A tryptophan, the only one in the target, lies at one side of the binding site, where a helix gives way to a short polar loop. The rest of the site comprises a second loop, bearing a proline and two acidic residues, and several helical segments rich in hydrophobic side chains. The target is a DUF937 domain-containing protein from Paraburkholderia, possibly a single domain of it, and the binder is a nanobody (VHH).

Target sequence: MSLLDTIGSLMGKSPEGGGQQALVAAALEFVNNQPGGLNGLIERFREKGLGDIVSSWVSNGENQPIAAEALQGVLGSETVTNLAAKAGVQPDQVSGLLSQILPHVVNAATPDGEVPAEGKLNATTVLGALGGLTALFGKGTA

Starting nanobody: QVQLVESGGGLVQAGGSLRLSCAASGSIALYKSLGWYRQAPGKQRELVAAITRLGKLNYADSVKGRFTLSRDNAKNTVYLQMNSLKPEDTAVYYCNVKVFSLYWGQGTQVTVSS

Predicted complex (target, then binder):
């Protein structure tokens, strides 16, 4: 499922019409609250053997996907549940949605192909890029 | 899907100049990275020049001072000005962008005769 399809499917389920944006915002806050920010999250991925996957989202090369179950293993079920609550997303759907959204968030948050200073992600940079990605998908193919 | 159309390649004498253009189907101001790679016969594709979304430029050492990458966000076009061309610059030049995925142009031949 493309990010565009994911955004479209969540818009009708959010109380405010912006459930995917709420999940993105919750994820950004979560990453920024990690010790070392994005750097700390990357280390948690590395501890689970998934460092190459998260590094692919930062770099300017090909991004690798992550399975929802692997993502839940990195974050822990309590974290996933808290993000679902903040975003207004059903708990049984959040790991699947986050596994599609988080790579795009990290990719958009690292506009120079490097982890930002102090590992802090900029919400304006991320949301601007994600909005632009939605427009790009509408022009590419039938 | 991002479509990329290169132009401006051709045959030129050593010491000459060419300007490559790459027109994109989407808004390049939002792309994470855009630029040019090249591949000579029998060699691996290599980075020539790239610019990130926030404007960080990266040039291969072999082209620094001779090639200039620029972009026109209003026209969704990236340019490679190639000056002081050498026979070693002979290659197919590929436009490349990263949004979430990588997208490649079809390539344009640059041939520098001595």
């Amino acid at each position: 499922m493309s990010l565009l399809d994911t955004i479209g499917s969540l818009m009708g389920k959010s109380p405010e019409g912006g459930g995917q944006q709420a999940l993105v915002a919750a994820a950004l806050e979560f990453v920024n609250n990690q010790p070392g920010g994005l750097n700390g999250l990357i280390e948690r991925f590395r501890e689970k053997g998934l460092g190459d996957i998260v590094s692919s989202w930062v770099s300017n090369g090909e991004n690798q996907p992550i399975a929802a179950e692997a993502l839940q293993g990195v974050l822990g079920s309590e974290t996933v549940t808290n993000l679902a609550a903040k975003a207004g997303v059903q708990p049984d759907q959040v790991s699947g949605l986050l596994s599609q959204i988080l790579p795009h968030v990290v990719n958009a948050a690292t506009p120079d192909g490097e982890v930002p200073a102090e590992g802090k992600l900029n919400a304006t940079t991320v949301l601007g890029a994600l909005g632009g990605l939605t427009a790009l998908f509408g022009k590419g193919t039938a | 899907q991002v479509q990329l159309v290169e132009s401006g390649g051709g045959l030129v004498q050593a010491g000459g100049s060419l300007r490559l253009s790459c027109a994109a189907s989407g808004s390049i101001a939002l792309y994470k990275s855009l630029g040019w790679y090249r591949q000579a016969p029998g060699k691996q594709r290599e980075l020539v020049a790239a610019i990130t979304r926030l404007g960080k430029l990266n040039y291969a050492d072999s082209v620094k001072g001779r090639f200039t990458l620029s972009r026109d966000n209003a026209k969704n076009t990236v340019y490679l000005q190639m000056n002081s061309l050498k026979p070693e610059d002979t290659a197919v030049y590929y436009c490349n962008v990263k949004v979430f995925s990588l997208y490649w142009g079809q390539g344009t031949q640059v041939t520098v005769s001595s």

Numbering runs sequentially along each chain and follows no antibody scheme. All structures and binding outcomes here are computed, not measured. Each trial makes substitutions in the template, the best design up to that point.

## Trial 1: N58Y+L102Y

Two tyrosines enter the starting nanobody. In CDR2, N58 has no lasting contact, while in CDR3, L102 rests against target G61 and E62. Predicted affinity is flagged as sharply down. The variant has no reliable modelled pose, so contacts cannot explain the loss, and neither substitution can be blamed alone.

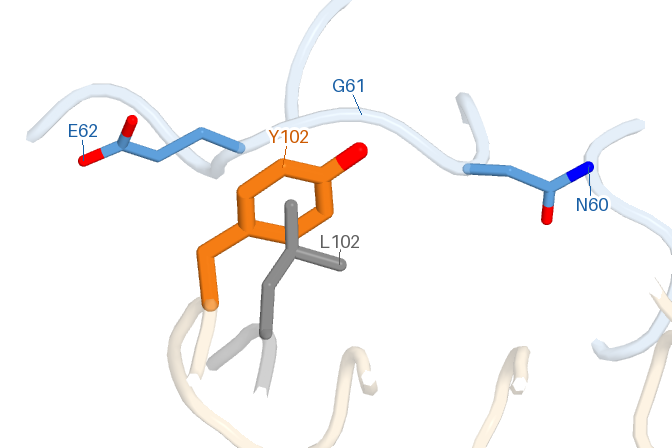
L102Y beside target N60, G61 and E62, with the old side chain gray, the new one orange and target residues blue. Here and below, any dashes link polar atoms that lie close in one sampled model; the discussion ignores those that don't recur across predictions.

## Trial 2: K32R+V99A+L102Y

In CDR1, K32 hydrogen-bonds to target W57, V58, N107 and T110, largely through their backbone. In CDR3, V99 touches target L133 and L136 and bonds through its backbone to N107, while L102 lies against G61 and E62. The expectation is that this combination strengthens binding, and it becomes the template.

R32 bonds to target N60 and the backbone of V58 and T110, and A99 meets target F137. Y102 retains the leucine's contacts and adds a hydrogen bond to the target backbone at N60. Some hydrogen bonds elsewhere disappear, while binder V2 and L30 gain hydrophobic contacts. A closer hold on the N60 loop may contribute, but the three effects are not separated here.

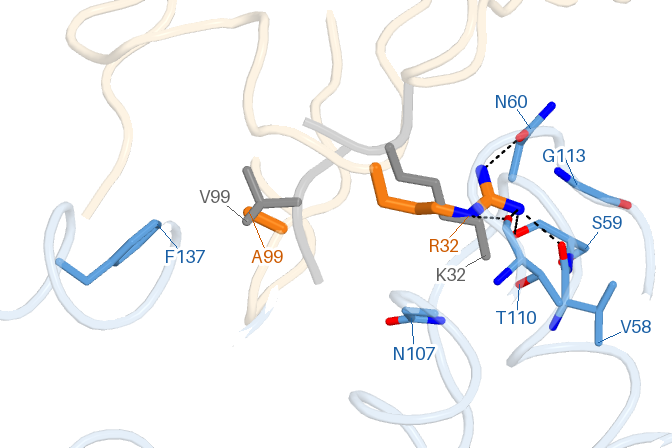
K32R+V99A with target V58, N60, N107, T110 and F137.

## Trial 3: S27N

S27 in CDR1 only grazes target L136. S27N is predicted to improve binding and is carried forward. The asparagine settles against L136, suggesting that its extra bulk fills space the serine leaves open.

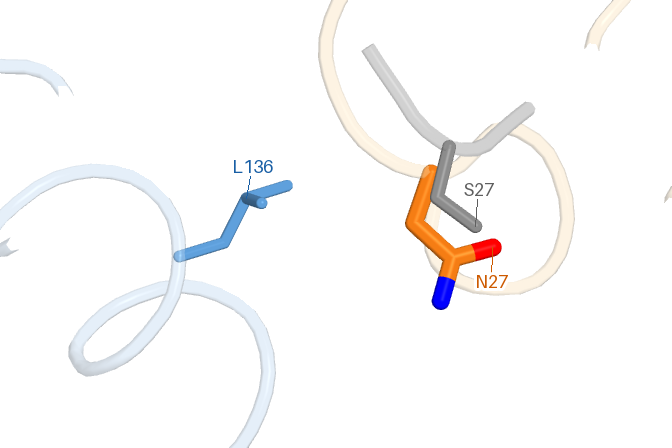
S27N beside target L136.

## Trial 4: R32K

This substitution restores the original lysine. In the template, R32 bonds to target N60 and the backbone of V58, S59 and T110. The reversion greatly compromises predicted affinity. Lysine bonds to target V58, N107 and T110 but misses S59 and N60, and binder T52 and R53 lose their bonds to target P111. Arginine's longer side chain and broad guanidinium group probably bridge the two target loops in a way lysine cannot in this background.

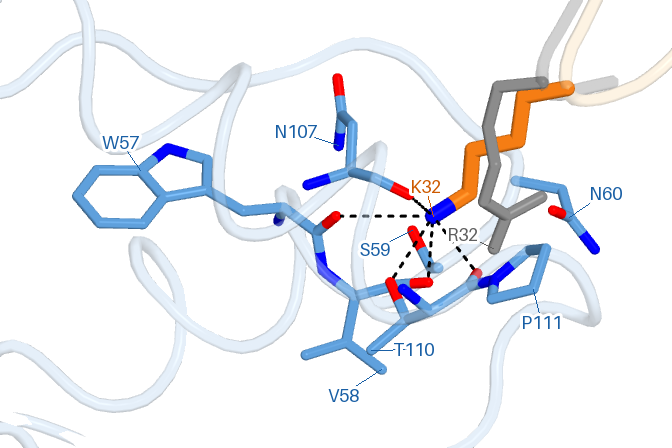
R32K with target W57 to N60, N107, T110 and P111.

## Trial 5: Y102R

Binder Y102 lies along target G61 and E62 and bonds to the backbone of N60. The prediction classes Y102R as strongly affinity-reducing. No dependable pose emerges. Although arginine could in principle pair with E62, that opportunity apparently does not replace a flat ring lying against the loop.

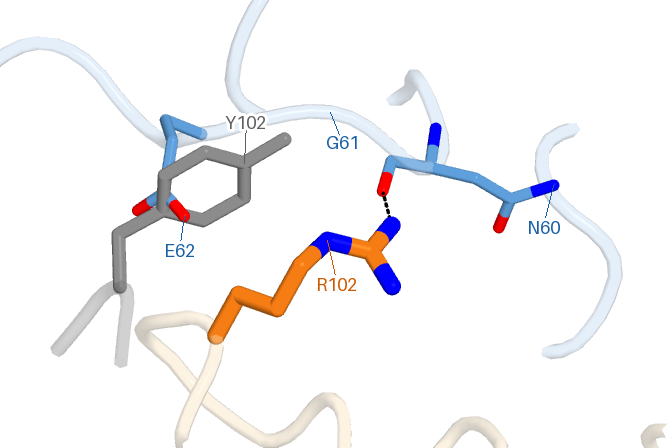
Y102R beside target N60, G61 and E62.

## Trial 6: G26M

G26 in CDR1 makes only glancing contact with target L136. In the modelled complex, the G26M variant binds far less favorably than the template. Its placement is uncertain, so the cause is conjectural: methionine may be too bulky, or CDR1 may need a backbone conformation that glycine adopts more easily.

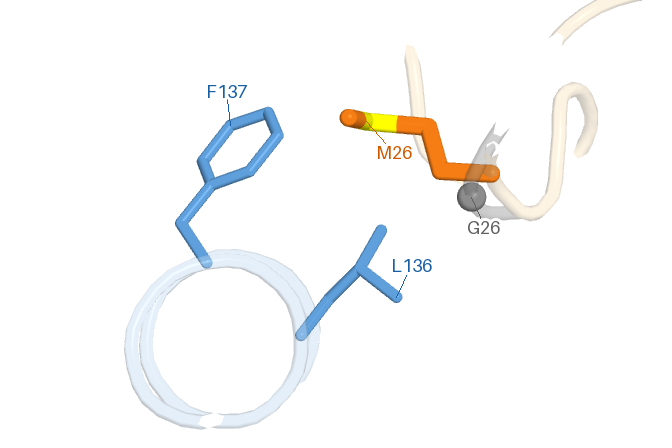
G26M laid onto the template's pose, with target L136 and F137.

## Trial 7: L30Y+F100L+Y102G

In CDR1, L30 touches target G132 and L136. In CDR3, F100 sits among target H104, L133, T134 and F137, and Y102 covers the N60 loop. Computed affinity registers a steep fall.

Y30 meets target G132 and L133, while L100 keeps much of the phenylalanine's surroundings and adds backbone hydrogen bonds. G102 makes only a backbone bond to target G61, and binder S33 and A50 no longer press against N60. Losing two CDR3 rings may outweigh the new hydrogen bonds, although no single substitution is isolated.

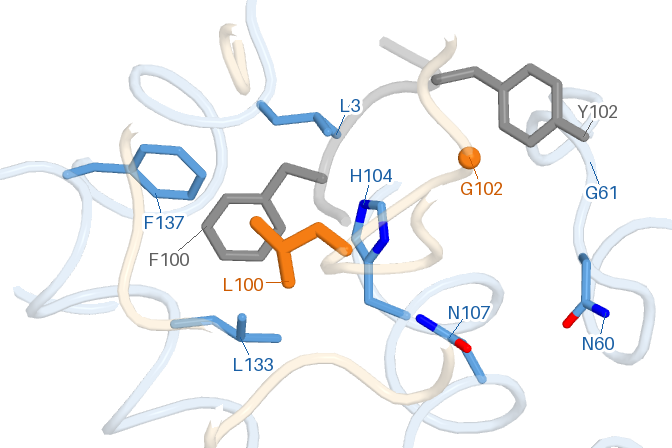
F100L+Y102G with target L3, N60, G61, H104, N107, L133 and F137.

## Trial 8: Y102K

Lysine now replaces the binder tyrosine that contacts target N60, G61 and E62. Y102K is expected to weaken binding severely, and the variant cannot be placed reliably. Together with Y102R, this suggests that a flexible cation is a poor substitute for the ring, despite the neighboring glutamate.

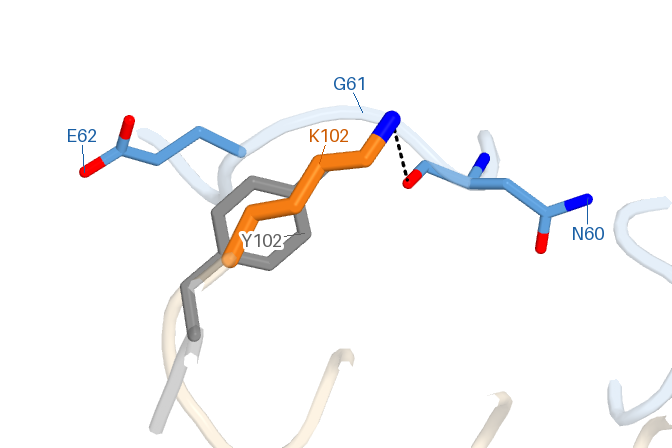
Y102K beside target N60, G61 and E62.

## Trial 9: Y31N

Y31 in CDR1 leans on target L133 and L136. Y31N greatly weakens predicted binding. There is no trustworthy pose to inspect, but a short polar amide would plausibly cover two leucines much less well than an aromatic ring does.

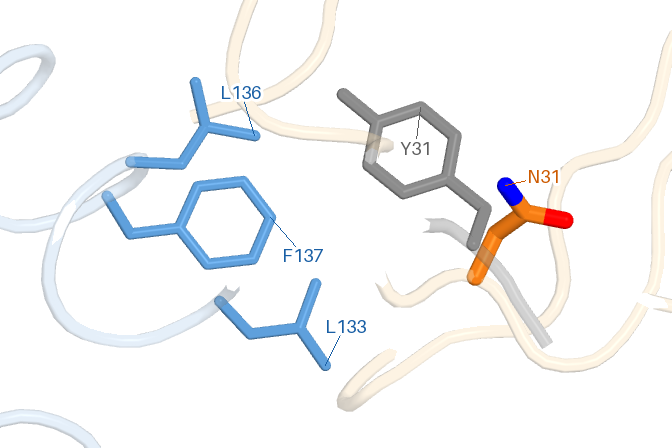
Y31N laid onto the template's pose, with target L133, L136 and F137.

## Trial 10: F100S

Binder F100 nestles against target H104, L133, T134 and F137. The F100S substitution badly compromises computed affinity and leaves the binding geometry unresolved. Serine removes the whole ring, probably leaving this largely hydrophobic surface uncovered.

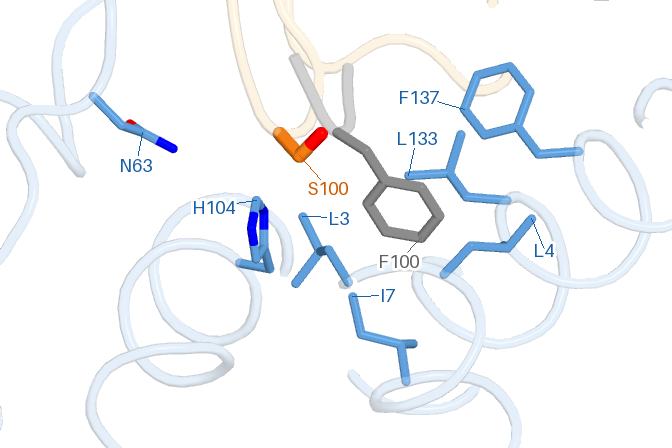
F100S laid onto the template's pose, with target L3, L4, I7, H104, L133 and F137.

## Trial 11: R32K+A99I

Binder R32 links the two target loops, and A99 touches target F137. The pair is predicted to be strongly affinity-reducing, with no well-defined complex. Because R32K alone already carries a large predicted penalty, the trial says little about whether isoleucine fits at position 99.

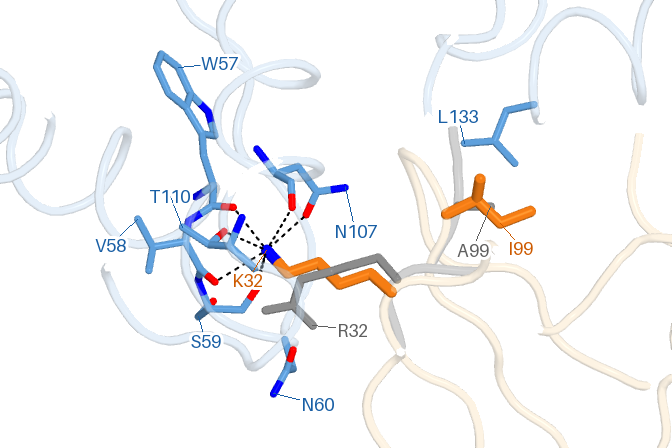
R32K+A99I with target W57 to N60, N107, T110 and L133.

## Trial 12: A29S+N58Y

A29 in CDR1 has no persistent contact, and N58 in CDR2 merely brushes target N60. In the modelled complex, this variant binds more favorably than the template, which it replaces.

Y58 rests on target N60 and hydrogen-bonds to the backbone of D112, while binder F100 gains contact with target L4. S29 remains without a steady partner, so the tyrosine spanning both loops is the likelier contributor, though it is not tested alone. N58Y and L102Y, which fare poorly together in trial 1, now coexist in the template, so their effect appears to depend on the surrounding sequence.

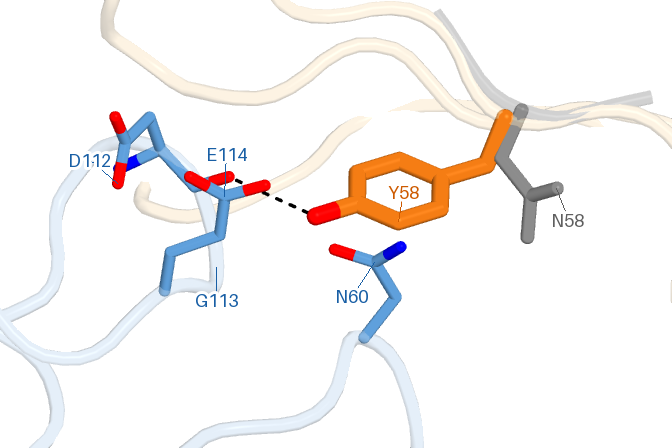
N58Y with target N60, D112, G113 and E114.

## Trial 13: L54D+K56F

In CDR2, L54 lies against target P111 and D112, with a backbone bond to P111, and K56 forms a salt bridge with target E114. Predicted affinity is flagged as far lower, and no credible pose results. Aspartate brings negative charge toward an acidic loop just as phenylalanine removes a complementary positive charge, and either or both could be responsible.

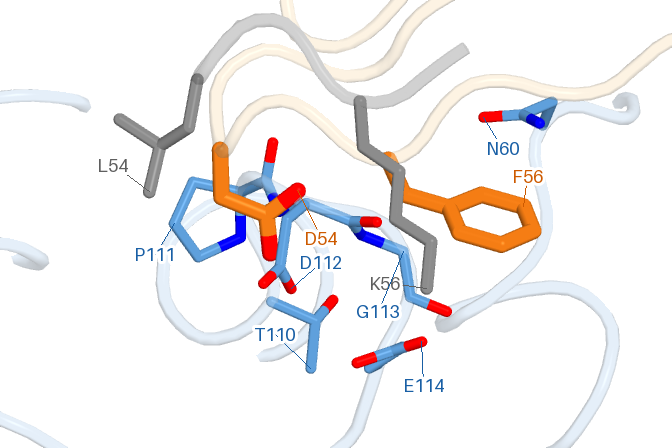
L54D+K56F laid onto the template's pose, with target N60 and T110 to E114.

## Trial 14: R32M+Y58R+F100I

Binder R32 and Y58 each contact both target loops, while F100 now touches target L4, I7, H104, L133, T134 and F137. The expectation is a large loss of binding. No reliable arrangement is found, and the causes cannot be separated. Methionine lacks arginine's side-chain hydrogen-bond donors, and the other substitutions each remove a contacting ring.

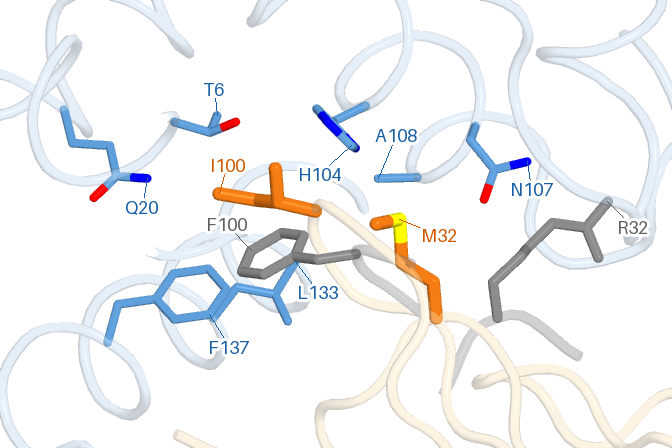
R32M+F100I with target H104, N107, A108, L133 and F137.

## Trial 15: Y103R

Y103 in CDR3 scarcely reaches target F137. Y103R is predicted to weaken binding greatly. The arginine finds no stable contact, and binder V2, L30 and Y31 lose touch with target F137, L136 and L133, respectively. The tyrosine may therefore act indirectly, supporting the binder surface that meets this helix.

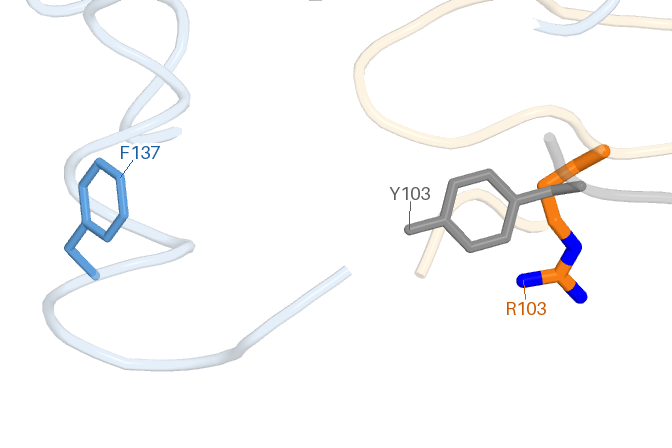
Y103R beside target F137.

## What the predictions favor

The best design comes from trial 12. It carries S27N+A29S+K32R+N58Y+V99A+L102Y and is predicted to bind far better than the starting nanobody.

Final sequence: QVQLVESGGGLVQAGGSLRLSCAASGNISLYRSLGWYRQAPGKQRELVAAITRLGKLYYADSVKGRFTLSRDNAKNTVYLQMNSLKPEDTAVYYCNVKAFSYYWGQGTQVTVSS

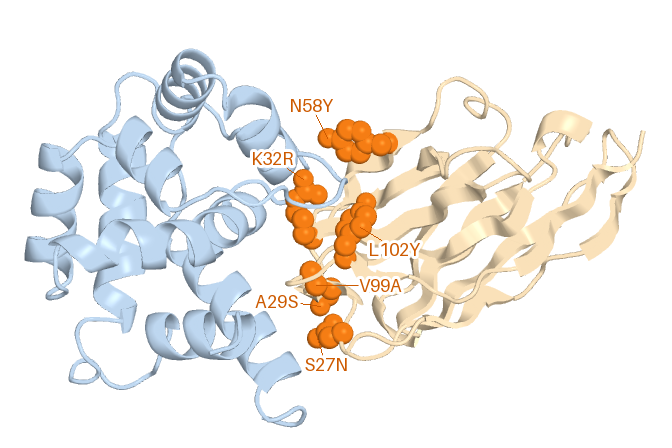
The final complex, with the target pale blue, the binder pale orange and side chains that differ from the start as orange spheres.

At the target's two loops, the predictions favor side chains that hydrogen-bond to exposed backbone. Binder R32 and Y102 have direct support from single substitutions, whereas Y58 is supported only as part of a pair. Binder K98 also bonds extensively to the N60 loop, though it is never varied. Facing target P111, D112 and E114, the favored combination is a hydrophobic residue at binder position 54 and a cation at 56.

Along the target helix bearing L133, L136 and F137, the predictions favor aromatic cover from binder Y31 and F100, with N27 at the edge and A99 accommodated beside F137. They argue against small polar residues at binder positions 31 and 100, lysine at 32, and cations at 102. They also favor retaining G26 and Y103, where the replacements tried are costly even though the original residues hardly meet the target.